The residue to look at first on this target is a lysine exposed on a helix, with an aspartate two positions before it in the chain. Around that charged pair, the site is mostly proline, alanine and glycine, with an arginine on one side and a histidine on the other. A binder here has to satisfy a few charges and also cover a lot of small, fairly flat surface.

The target is a HAD-superfamily hydrolase, subfamily IA, variant 3, from Pseudomonadota. The binder is an 88-residue minibinder made of helices. The structures are computed models, and every verdict on binding comes from a predicted interface score, not from a measurement.

Target sequence: MTEAVLFDLDGTLADTSGDLAAATCDALAAVGLPSPEPHTLHAYGSRGGRGMLRAGWSGDLDDALFQRAFTVFLERYALRMYESTVLFDGVGACLEQLARGGRRWGIVTNKRERYTRPLVKHLGFQPEVLVCGDMVPQSKPAPDSLLAAAAALGHAPAECVYVGDDGKDVIAAAAAGMTSVAALYGYSVRLNHPGLKGADAEIGTLRALPSVLKDLAQRKS
Starting binder sequence: MSYRERILKTMLEVREELKNRGDADYLKRIAKLLSAEVEALEEEAKTNPDAKRIEVKLLYIKYYVWSGEATIEEIEQQTEKLIRVLRS

Structure prediction before any mutation:
């Protein structure tokens, strides 16, 4: 029986790819590297600033230069994270149906708390638990943040479902002993990420999540 | 050769690749090495808790190498942790 649903933020609840890509392009330019067309970076939205910088990085990887670029990324993202970020389709309806079904919900993200809390507030979310990547010893794909969220909600991992769009979400859910649902409308499906194949279920839209949860509960019985 | 001995040899090679950083493709070579070990461990990990623990650590490192989300220092630290597990 699913008692709680945990969600990734980037690529699952919110389309943050535009603001992340713009900050990445600013960071690449700041270290003298060519900026790709911002839209080519959108598929990397679940990899955070380091992953997106890596995807846009031309030439040899220089650790010191990369760290400087990442510092710029963080500064630029702080200034612009509200400019193009919007909810994915069906978020409101999905959360309302979870509440009617008596299910608790929360957000578990690798995004740093400094950016996550104001963004969650700006988007109008009121999750019962919020676990950010810098609140735990090891972020996803380690299970730490999912286990912390389940404990904070007072539920066993087996009573929780984790919804995310990236292979690290599926790996983390498996490591935590949670059921995983892959959000195929998100970012990492475009990269043909092999980790997504391991999910227990898939959704093409958040509107499908309530029926998928019902199907998953029947398989457990 | 046990899966622990085989994986230890692979992780020592990963350590050398991270140390040398000899060309633009060293992370791709590391990802291939880790993928092969994950695949080889898959059946044992279904029933053996030790193998499952090692598989999760391999997947953790593989994801970070593939995705670019971690610093090289973080990947090195996780590599050393797994080497210690394999030697214990």
């Amino acid at each position: 029986m699913t008692e709680a649903v945990l969600f990734d933020l980037d690529g699952t609840l919110a389309d943050t790819s535009g603001d992340l890509a713009a900050a990445t392009c600013d960071a690449l330019a700041a270290v003298g590297l060519p900026s790709p067309e911002p839209h080519t970076l959108h598929a990397y939205g679940s990899r955070g600033g380091r992953g997106m910088l890596r995807a846009g990085w031309s030439g040899d990887l220089d650790d010191a230069l990369f760290q400087r670029a990442f510092t710029v990324f963080l500064e630029r993202y702080a200034l612009r994270m509200y400019e193009s970020t919007v909810l994915f389709d069906g978020v409101g309806a999905c959360l309302e149906q979870l509440a009617r079904g008596g299910r608790r919900w929360g957000i578990v993200t690798n995004k740093r708390e400094r950016y996550t809390r104001p963004l969650v507030k700006h988007l109008g979310f009121q999750p019962e638990v919020l676990v950010c990547g810098d609140m735990v010893p090891q972020s996803k794909p380690a299970p730490d943040s999912l286990l912390a969220a389940a404990a904070a909600l007072g539920h066993a991992p087996a009573e929780c479902v984790y919804v995310g769009d990236d292979g690290k979400d599926v790996i983390a859910a498996a490591a935590a002993g949670m059921t995983s649902v892959a959000a195929l409308y998100g970012y990492s499906v475009r990269l043909n990420h092999p980790g997504l194949k391991g999910a227990d279920a898939e959704i093409g839209t958040l509107r499908a999540l309530p029926s998928v949860l019902k199907d998953l509960a029947q398989r457990k019985s | 050769m046990s899966y622990r001995e085989r994986i230890l040899k692979t992780m020592l090679e990963v350590r050398e690749e991270l140390k040398n950083r000899g060309d633009a493709d060293y992370l791709k070579r590391i990802a291939k090495l880790l993928s092969a070990e994950v695949e080889a461990l898959e059946e044992e990990a279904k029933t053996n808790p030790d193998a499952k623990r090692i598989e999760v650590k391999l997947l953790y490192i593989k994801y970070y190498v593939w995705s670019g989300e971690a610093t090289i220092e973080e990947i090195e630290q996780q590599t050393e942790k797994l080497i210690r597990v394999l030697r214990s």

The lysine is the target's Lys168 and the aspartate is its Asp166. In the starting model, the binder's helix 3 does most of the work. Tyr63 packs on the target's Pro141, Asp166, Lys168 and His193 and hydrogen-bonds to Asp166 and Lys168. Tyr60 and Tyr64 lie against Pro141, Trp66 sits on Arg47 and His193, and Glu69, in the loop that follows, forms a salt bridge with Lys168. Each round below is compared with the parent sequence, meaning the best design up to that point.

The first round tried I72L. Ile72 is in the binder's helix 4 and had no steady contact with the target. The mutation is predicted to be harmless, with no real change in affinity, so the starting design stayed the parent sequence. Leu72 made no steady contact either, though Trp66 now also packed on the target's Pro194. Swapping one greasy side chain for another of the same size, away from the interface, probably changes little.

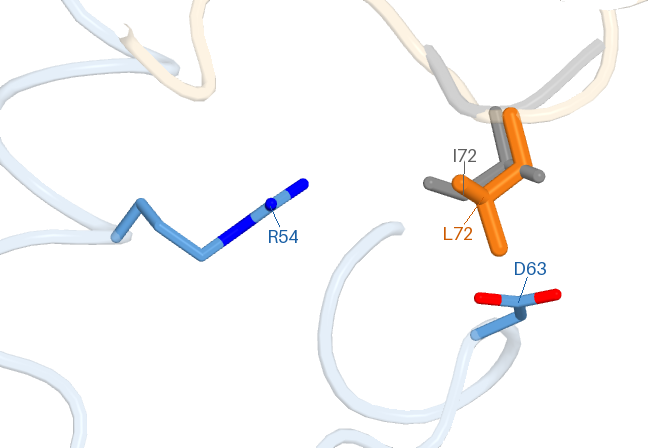
Close-up of I72L, with the old side chain gray, the new one orange and the target's Arg54 and Asp63 blue. Each close-up shows one of several predicted models, with close polar atoms joined by dashes; a bond that most other predictions lack is treated as absent in the text.

The second round was Y60E. Tyr60, on helix 3, packed on the target's Pro141 and Ala142. The mutation is expected to enhance affinity, and it became part of the parent sequence. Glu60 still packed on Pro141 but no longer on Ala142, and Tyr64 lost its hydrogen bond to the backbone of Lys140. In return, Tyr63 reached Gly167 and Ile171, and Trp66 reached Pro194. The gain may come from these neighbors more than from Glu60 itself, whose own contacts shrank.

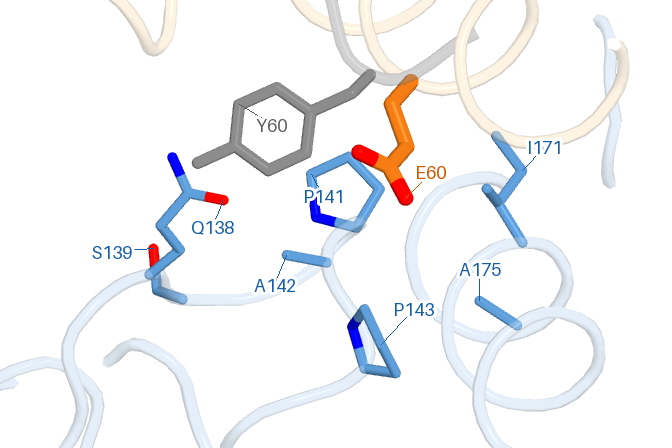
Close-up of Y60E with the target's Gln138, Ser139, Pro141, Ala142, Pro143, Ile171 and Ala175.

Next came K62Y, also on helix 3. In this parent sequence, Lys62 packed on the target's Pro194. Computed binding stayed about level, and the mutation was not kept. Tyr62 packed on both His193 and Pro194, and the binder's Lys81 picked up a hydrogen bond to Gln138, but Trp66 lost its packing on Pro194. One aromatic ring seems to have taken over a contact that another was already making, which would leave little net gain.

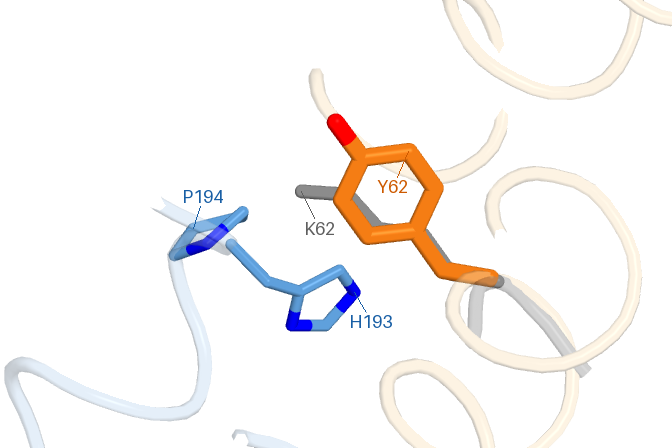
Close-up of K62Y with the target's His193 and Pro194.

The fourth round tested W66Y. Trp66 packed on four target residues: Arg47, Leu191, His193 and Pro194. The modelled interaction was neither clearly stronger nor clearly weaker, so Trp66 stayed. Tyr66 made only slight contact with Arg47, and the hydrogen bond from Ser67's backbone to Arg47 disappeared. The smaller ring presumably covers less surface, but the contacts do not explain why such a loss cost so little.

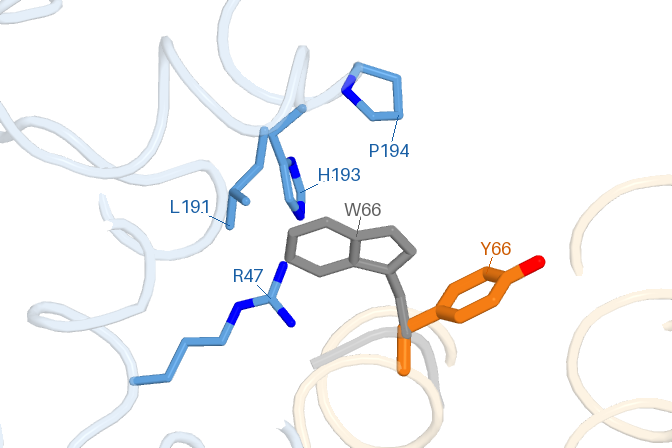
Close-up of W66Y with the target's Arg47, Leu191, His193 and Pro194.

Three mutations went in together in the following round: S67L, E69K and Q78T. Ser67 packed on the target's Arg47 and hydrogen-bonded to it through its backbone. Glu69 packed on Arg47 and Lys168 and formed a salt bridge with Lys168, although its charge also sat close to that of Asp166. Gln78, on helix 4, just grazed Gln138. The triple mutant is expected to be a far weaker binder, and it was dropped. The model gave no trustworthy placement, so there are no new contacts to read. Lys69 would put a positive charge near Arg47 and Lys168, a plausible problem, but this round cannot separate the three changes.

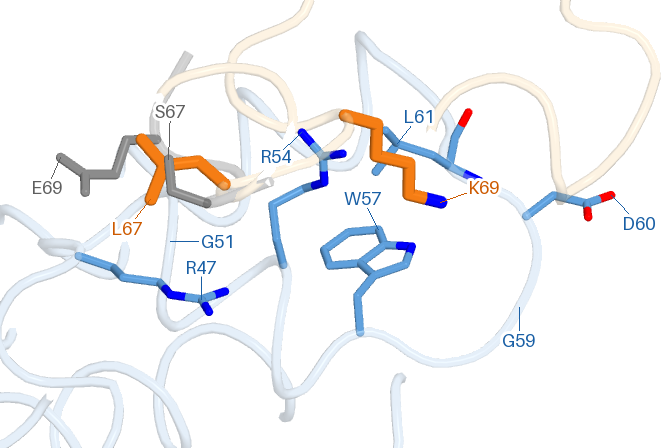
Close-up of S67L and E69K laid onto the earlier design's pose, with the target's Arg47, Gly51, Arg54, Trp57, Gly59, Asp60 and Leu61.

Another triple followed: R53K, E60F and Y64M, all on helix 3. Arg53 had no steady contact with the target, while Glu60 and Tyr64 each packed on Pro141. The combination is predicted to be harmful, and the parent sequence did not change. Phe60 packed on Pro141 and Ala142, Met64 made no steady contact, and Lys53 made none either. Losing the Tyr64 contact may have hurt, but the blame can't be assigned within the set.

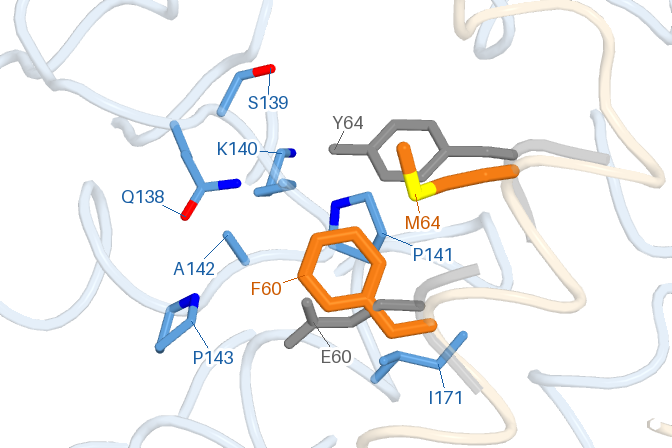
Close-up of E60F and Y64M with the target's Gln138, Ser139, Lys140, Pro141, Ala142, Pro143 and Ile171.

The seventh round combined R21M, E60R and Q78N. Arg21, in a loop, formed a salt bridge with the target's Asp63; Glu60 packed on Pro141; Gln78 made marginal contact with Gln138. Together they are expected to give a stronger binder, and all three were carried forward. Arg60 packed on both Pro141 and Ala142, whereas Met21 and Asn78 had no steady contact, and Glu69 lost its packing on Lys168. Arg60's longer side chain may explain the wider coverage, but its share of the gain was not isolated.

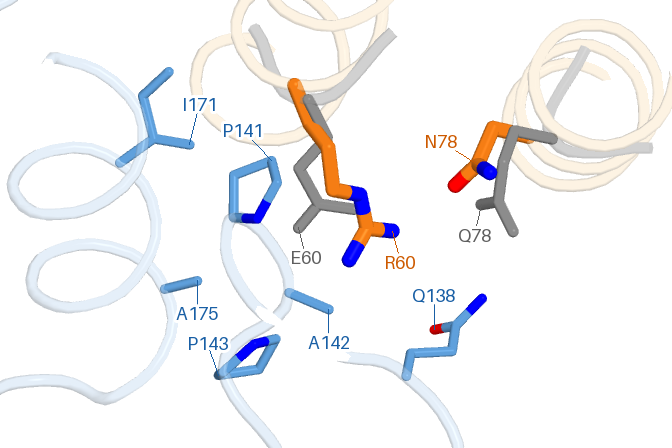
Close-up of E60R and Q78N with the target's Gln138, Pro141, Ala142, Pro143, Ile171 and Ala175.

S67R was tried alone next. Ser67 had only light contact with the target's Arg47 and Gly51. Computed binding went down sharply, so the serine stayed. No reliable pose came out of the model. A likely reason is that a large, positively charged side chain was placed beside Arg47, where a small neutral one had been.

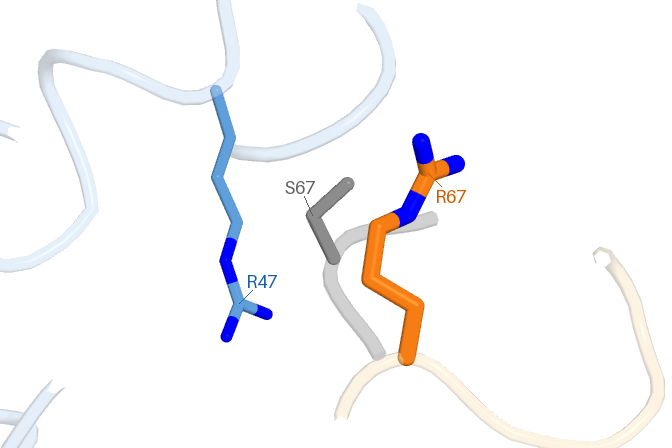
Close-up of S67R with the target's Arg47.

Round nine was Y63K. Tyr63 packed on the target's Pro141, Asp166, Gly167, Lys168 and Ile171 and hydrogen-bonded to Asp166. The mutation is predicted to be severely harmful, and it was rejected. The binder could not be placed with confidence. Lysine could in principle pair with Asp166, but it has no aromatic ring to cover the surrounding surface and would add a positive charge near Lys168.

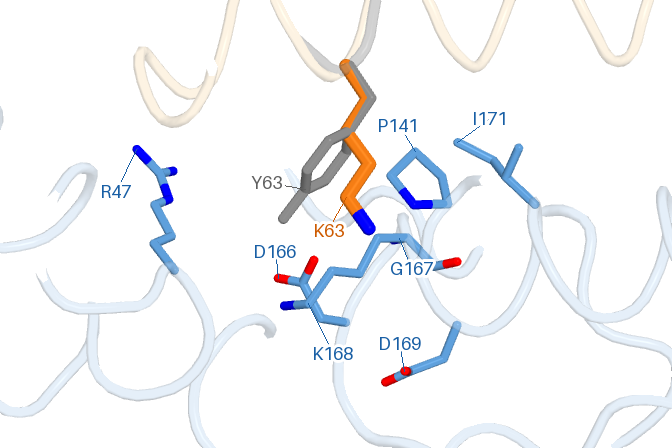
Close-up of Y63K laid onto the earlier design's pose, with the target's Arg47, Pro141, Asp166, Gly167, Lys168, Asp169 and Ile171.

K62Y then came back, this time in the parent sequence carrying Arg60. Here Lys62 had no steady contact with the target. The modelled interaction got far stronger, and Tyr62 joined the parent sequence. It packed on His193 and Pro194, Leu59 gained packing on Gly195, and Ser67 packed on Arg47. Unlike in the earlier test, no existing contact was lost, so the aromatic ring probably added new coverage instead of replacing old.

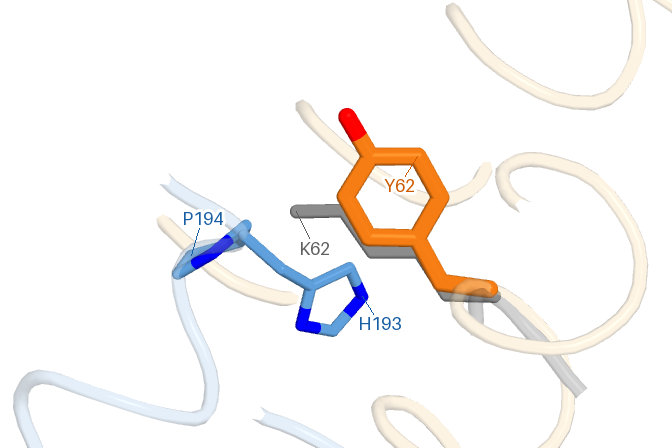
Close-up of K62Y with the target's His193 and Pro194.

E69L was the next mutation. Glu69 packed on the target's Arg47 and held the salt bridge with Lys168, with Asp166's like charge nearby. Predicted affinity was essentially unchanged, and Glu69 was retained. Leu69 still packed on Arg47, and Val56 gained Ala174, while Tyr63 lost Gly167 and Ser67 lost Arg47. Giving up the salt bridge may have been offset by removing the repulsion from Asp166.

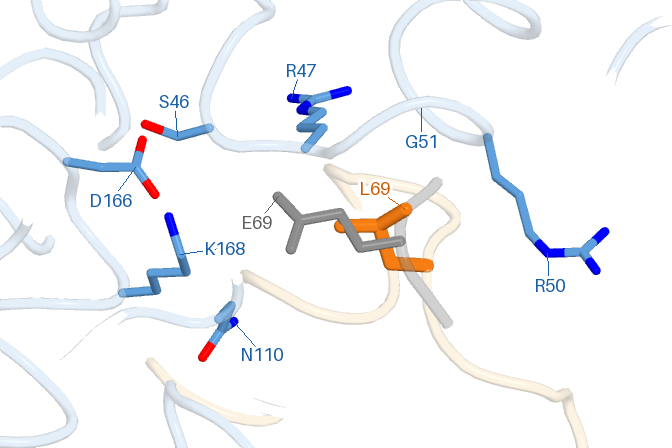
Close-up of E69L with the target's Ser46, Arg47, Arg50, Gly51, Asn110, Asp166 and Lys168.

Round twelve made N78Q, restoring the starting residue on helix 4. Asn78 had no steady contact with the target. The change is expected to enhance affinity, and it was kept. Gln78 only brushed Gln138. Elsewhere, Glu42 on helix 2 formed a salt bridge with Lys197 and Trp66 regained Pro194, while Tyr63 lost His193 and Ser67 lost its packing on Arg47. Glutamine's extra length may help it reach Gln138, but so light a touch hardly accounts for the gain by itself.

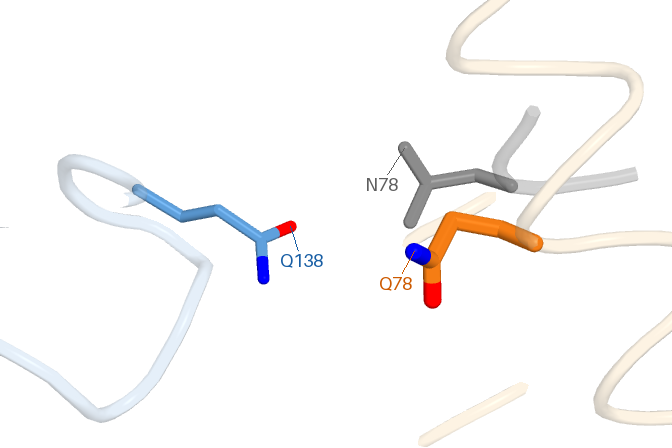
Close-up of N78Q with the target's Gln138.

The next set was E42K, L59A and E69R. Glu42 held the salt bridge with Lys197, Leu59 packed on Ile171 and Gly195, and Glu69 packed on Arg47 and paired with Lys168. The trio is predicted to reduce affinity drastically, and none of it was kept. No dependable pose remained. Two of the changes set positive charges against positive target residues and the third trimmed a greasy side chain; any of these could contribute, and the test does not rank them.

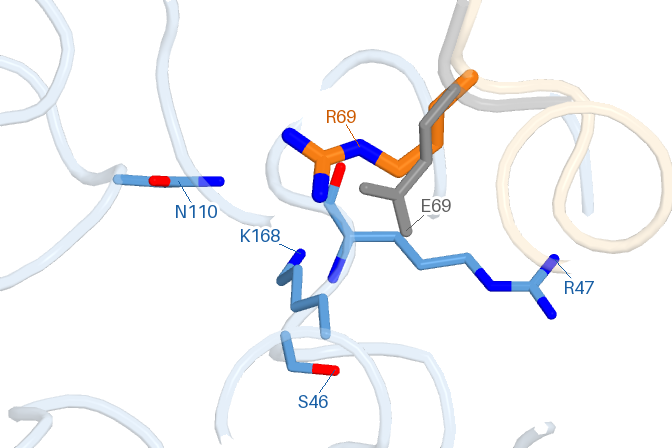
Close-up of E69R laid onto the earlier design's pose, with the target's Ser46, Arg47, Asn110 and Lys168.

Y63L returned to the central tyrosine, which still packed on Pro141, Asp166, Gly167, Lys168 and Ile171 and hydrogen-bonded to Asp166. Leu63 is expected to make a far weaker binder, so Tyr63 remained. The model again lost any confident placement. Leucine is greasy but has neither the ring nor the hydroxyl, so it cannot replace the hydrogen bond to Asp166.

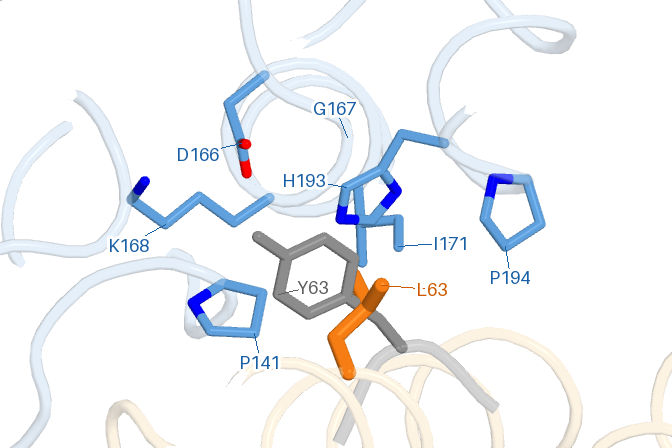
Close-up of Y63L with the target's Pro141, Asp166, Gly167, Lys168, Ile171, His193 and Pro194.

R60Y put the original tyrosine back on helix 3. Arg60 packed on Pro141 and Ala142 and hydrogen-bonded to Gln138. Computed binding fell heavily, and Arg60 was kept. Tyr60 packed on the same two residues and Tyr63 gained a hydrogen bond to Lys168, but the bond to Gln138 was gone and Leu59 lost Gly195. Losing that polar contact is a reasonable partial explanation, though the drop looks larger than the contacts suggest.

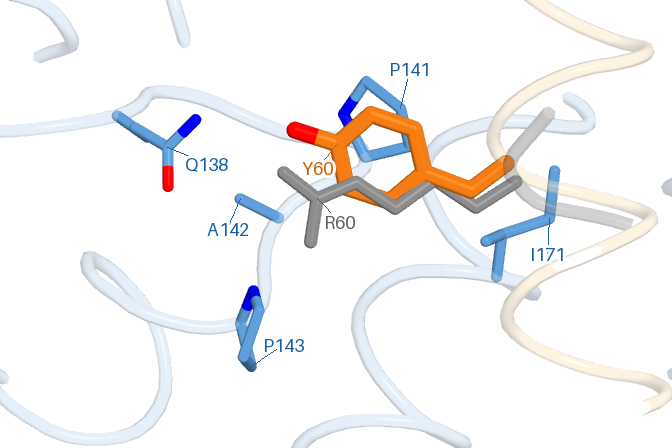
Close-up of R60Y with the target's Gln138, Pro141, Ala142, Pro143 and Ile171.

That leaves the parent sequence from the N78Q round as the best design overall. It differs from the start by R21M, Y60R and K62Y, and it is predicted to bind far more strongly.

Final binder sequence: MSYRERILKTMLEVREELKNMGDADYLKRIAKLLSAEVEALEEEAKTNPDAKRIEVKLLRIYYYVWSGEATIEEIEQQTEKLIRVLRS

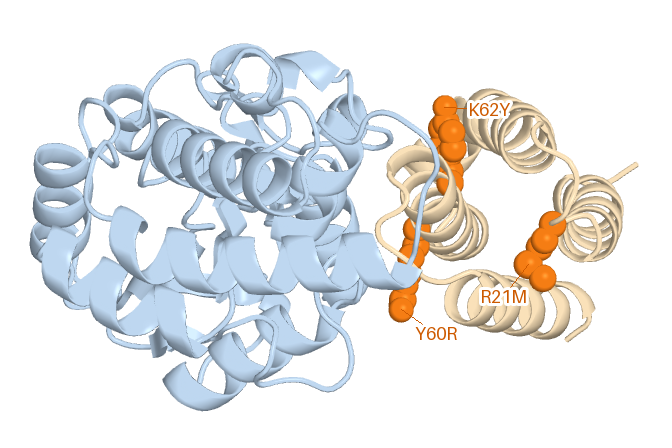
The whole final complex, with the target pale blue, the binder pale orange and the side chains that differ from the start shown as orange spheres.

What this target wants, as far as the predictions go, is a tyrosine at binder position 63, against Pro141, Asp166, Gly167, Lys168 and Ile171. Neither lysine nor leucine could stand in for it. At 60, beside Pro141, Ala142 and Gln138, they favor a charged side chain: glutamate over the original tyrosine, and arginine clearly over tyrosine later on. At 62, an aromatic ring facing His193 and Pro194 is favored, but its value depended on the rest of the sequence.

Position 66 suits tryptophan, which covers Arg47, Leu191, His193 and Pro194, though tyrosine was predicted to do about as well. Position 67 should stay small and uncharged: arginine there was strongly disfavored, and leucine failed only as part of a set. At 69, glutamate pairs with Lys168, but leucine was tolerated, so the salt bridge looks useful rather than essential. Positive charge at 69 appeared only in failed combinations, which is a reason for caution, not proof.

The support is weaker for Glu42 opposite Lys197, Leu59 against Ile171 and Gly195, and Tyr64 on Pro141, because each was changed only alongside other residues. At 78, glutamine is favored over asparagine despite its slight contact. The main thing to avoid is adding positive charge near Arg47 and Lys168, and the main thing to protect is the tyrosine at the center.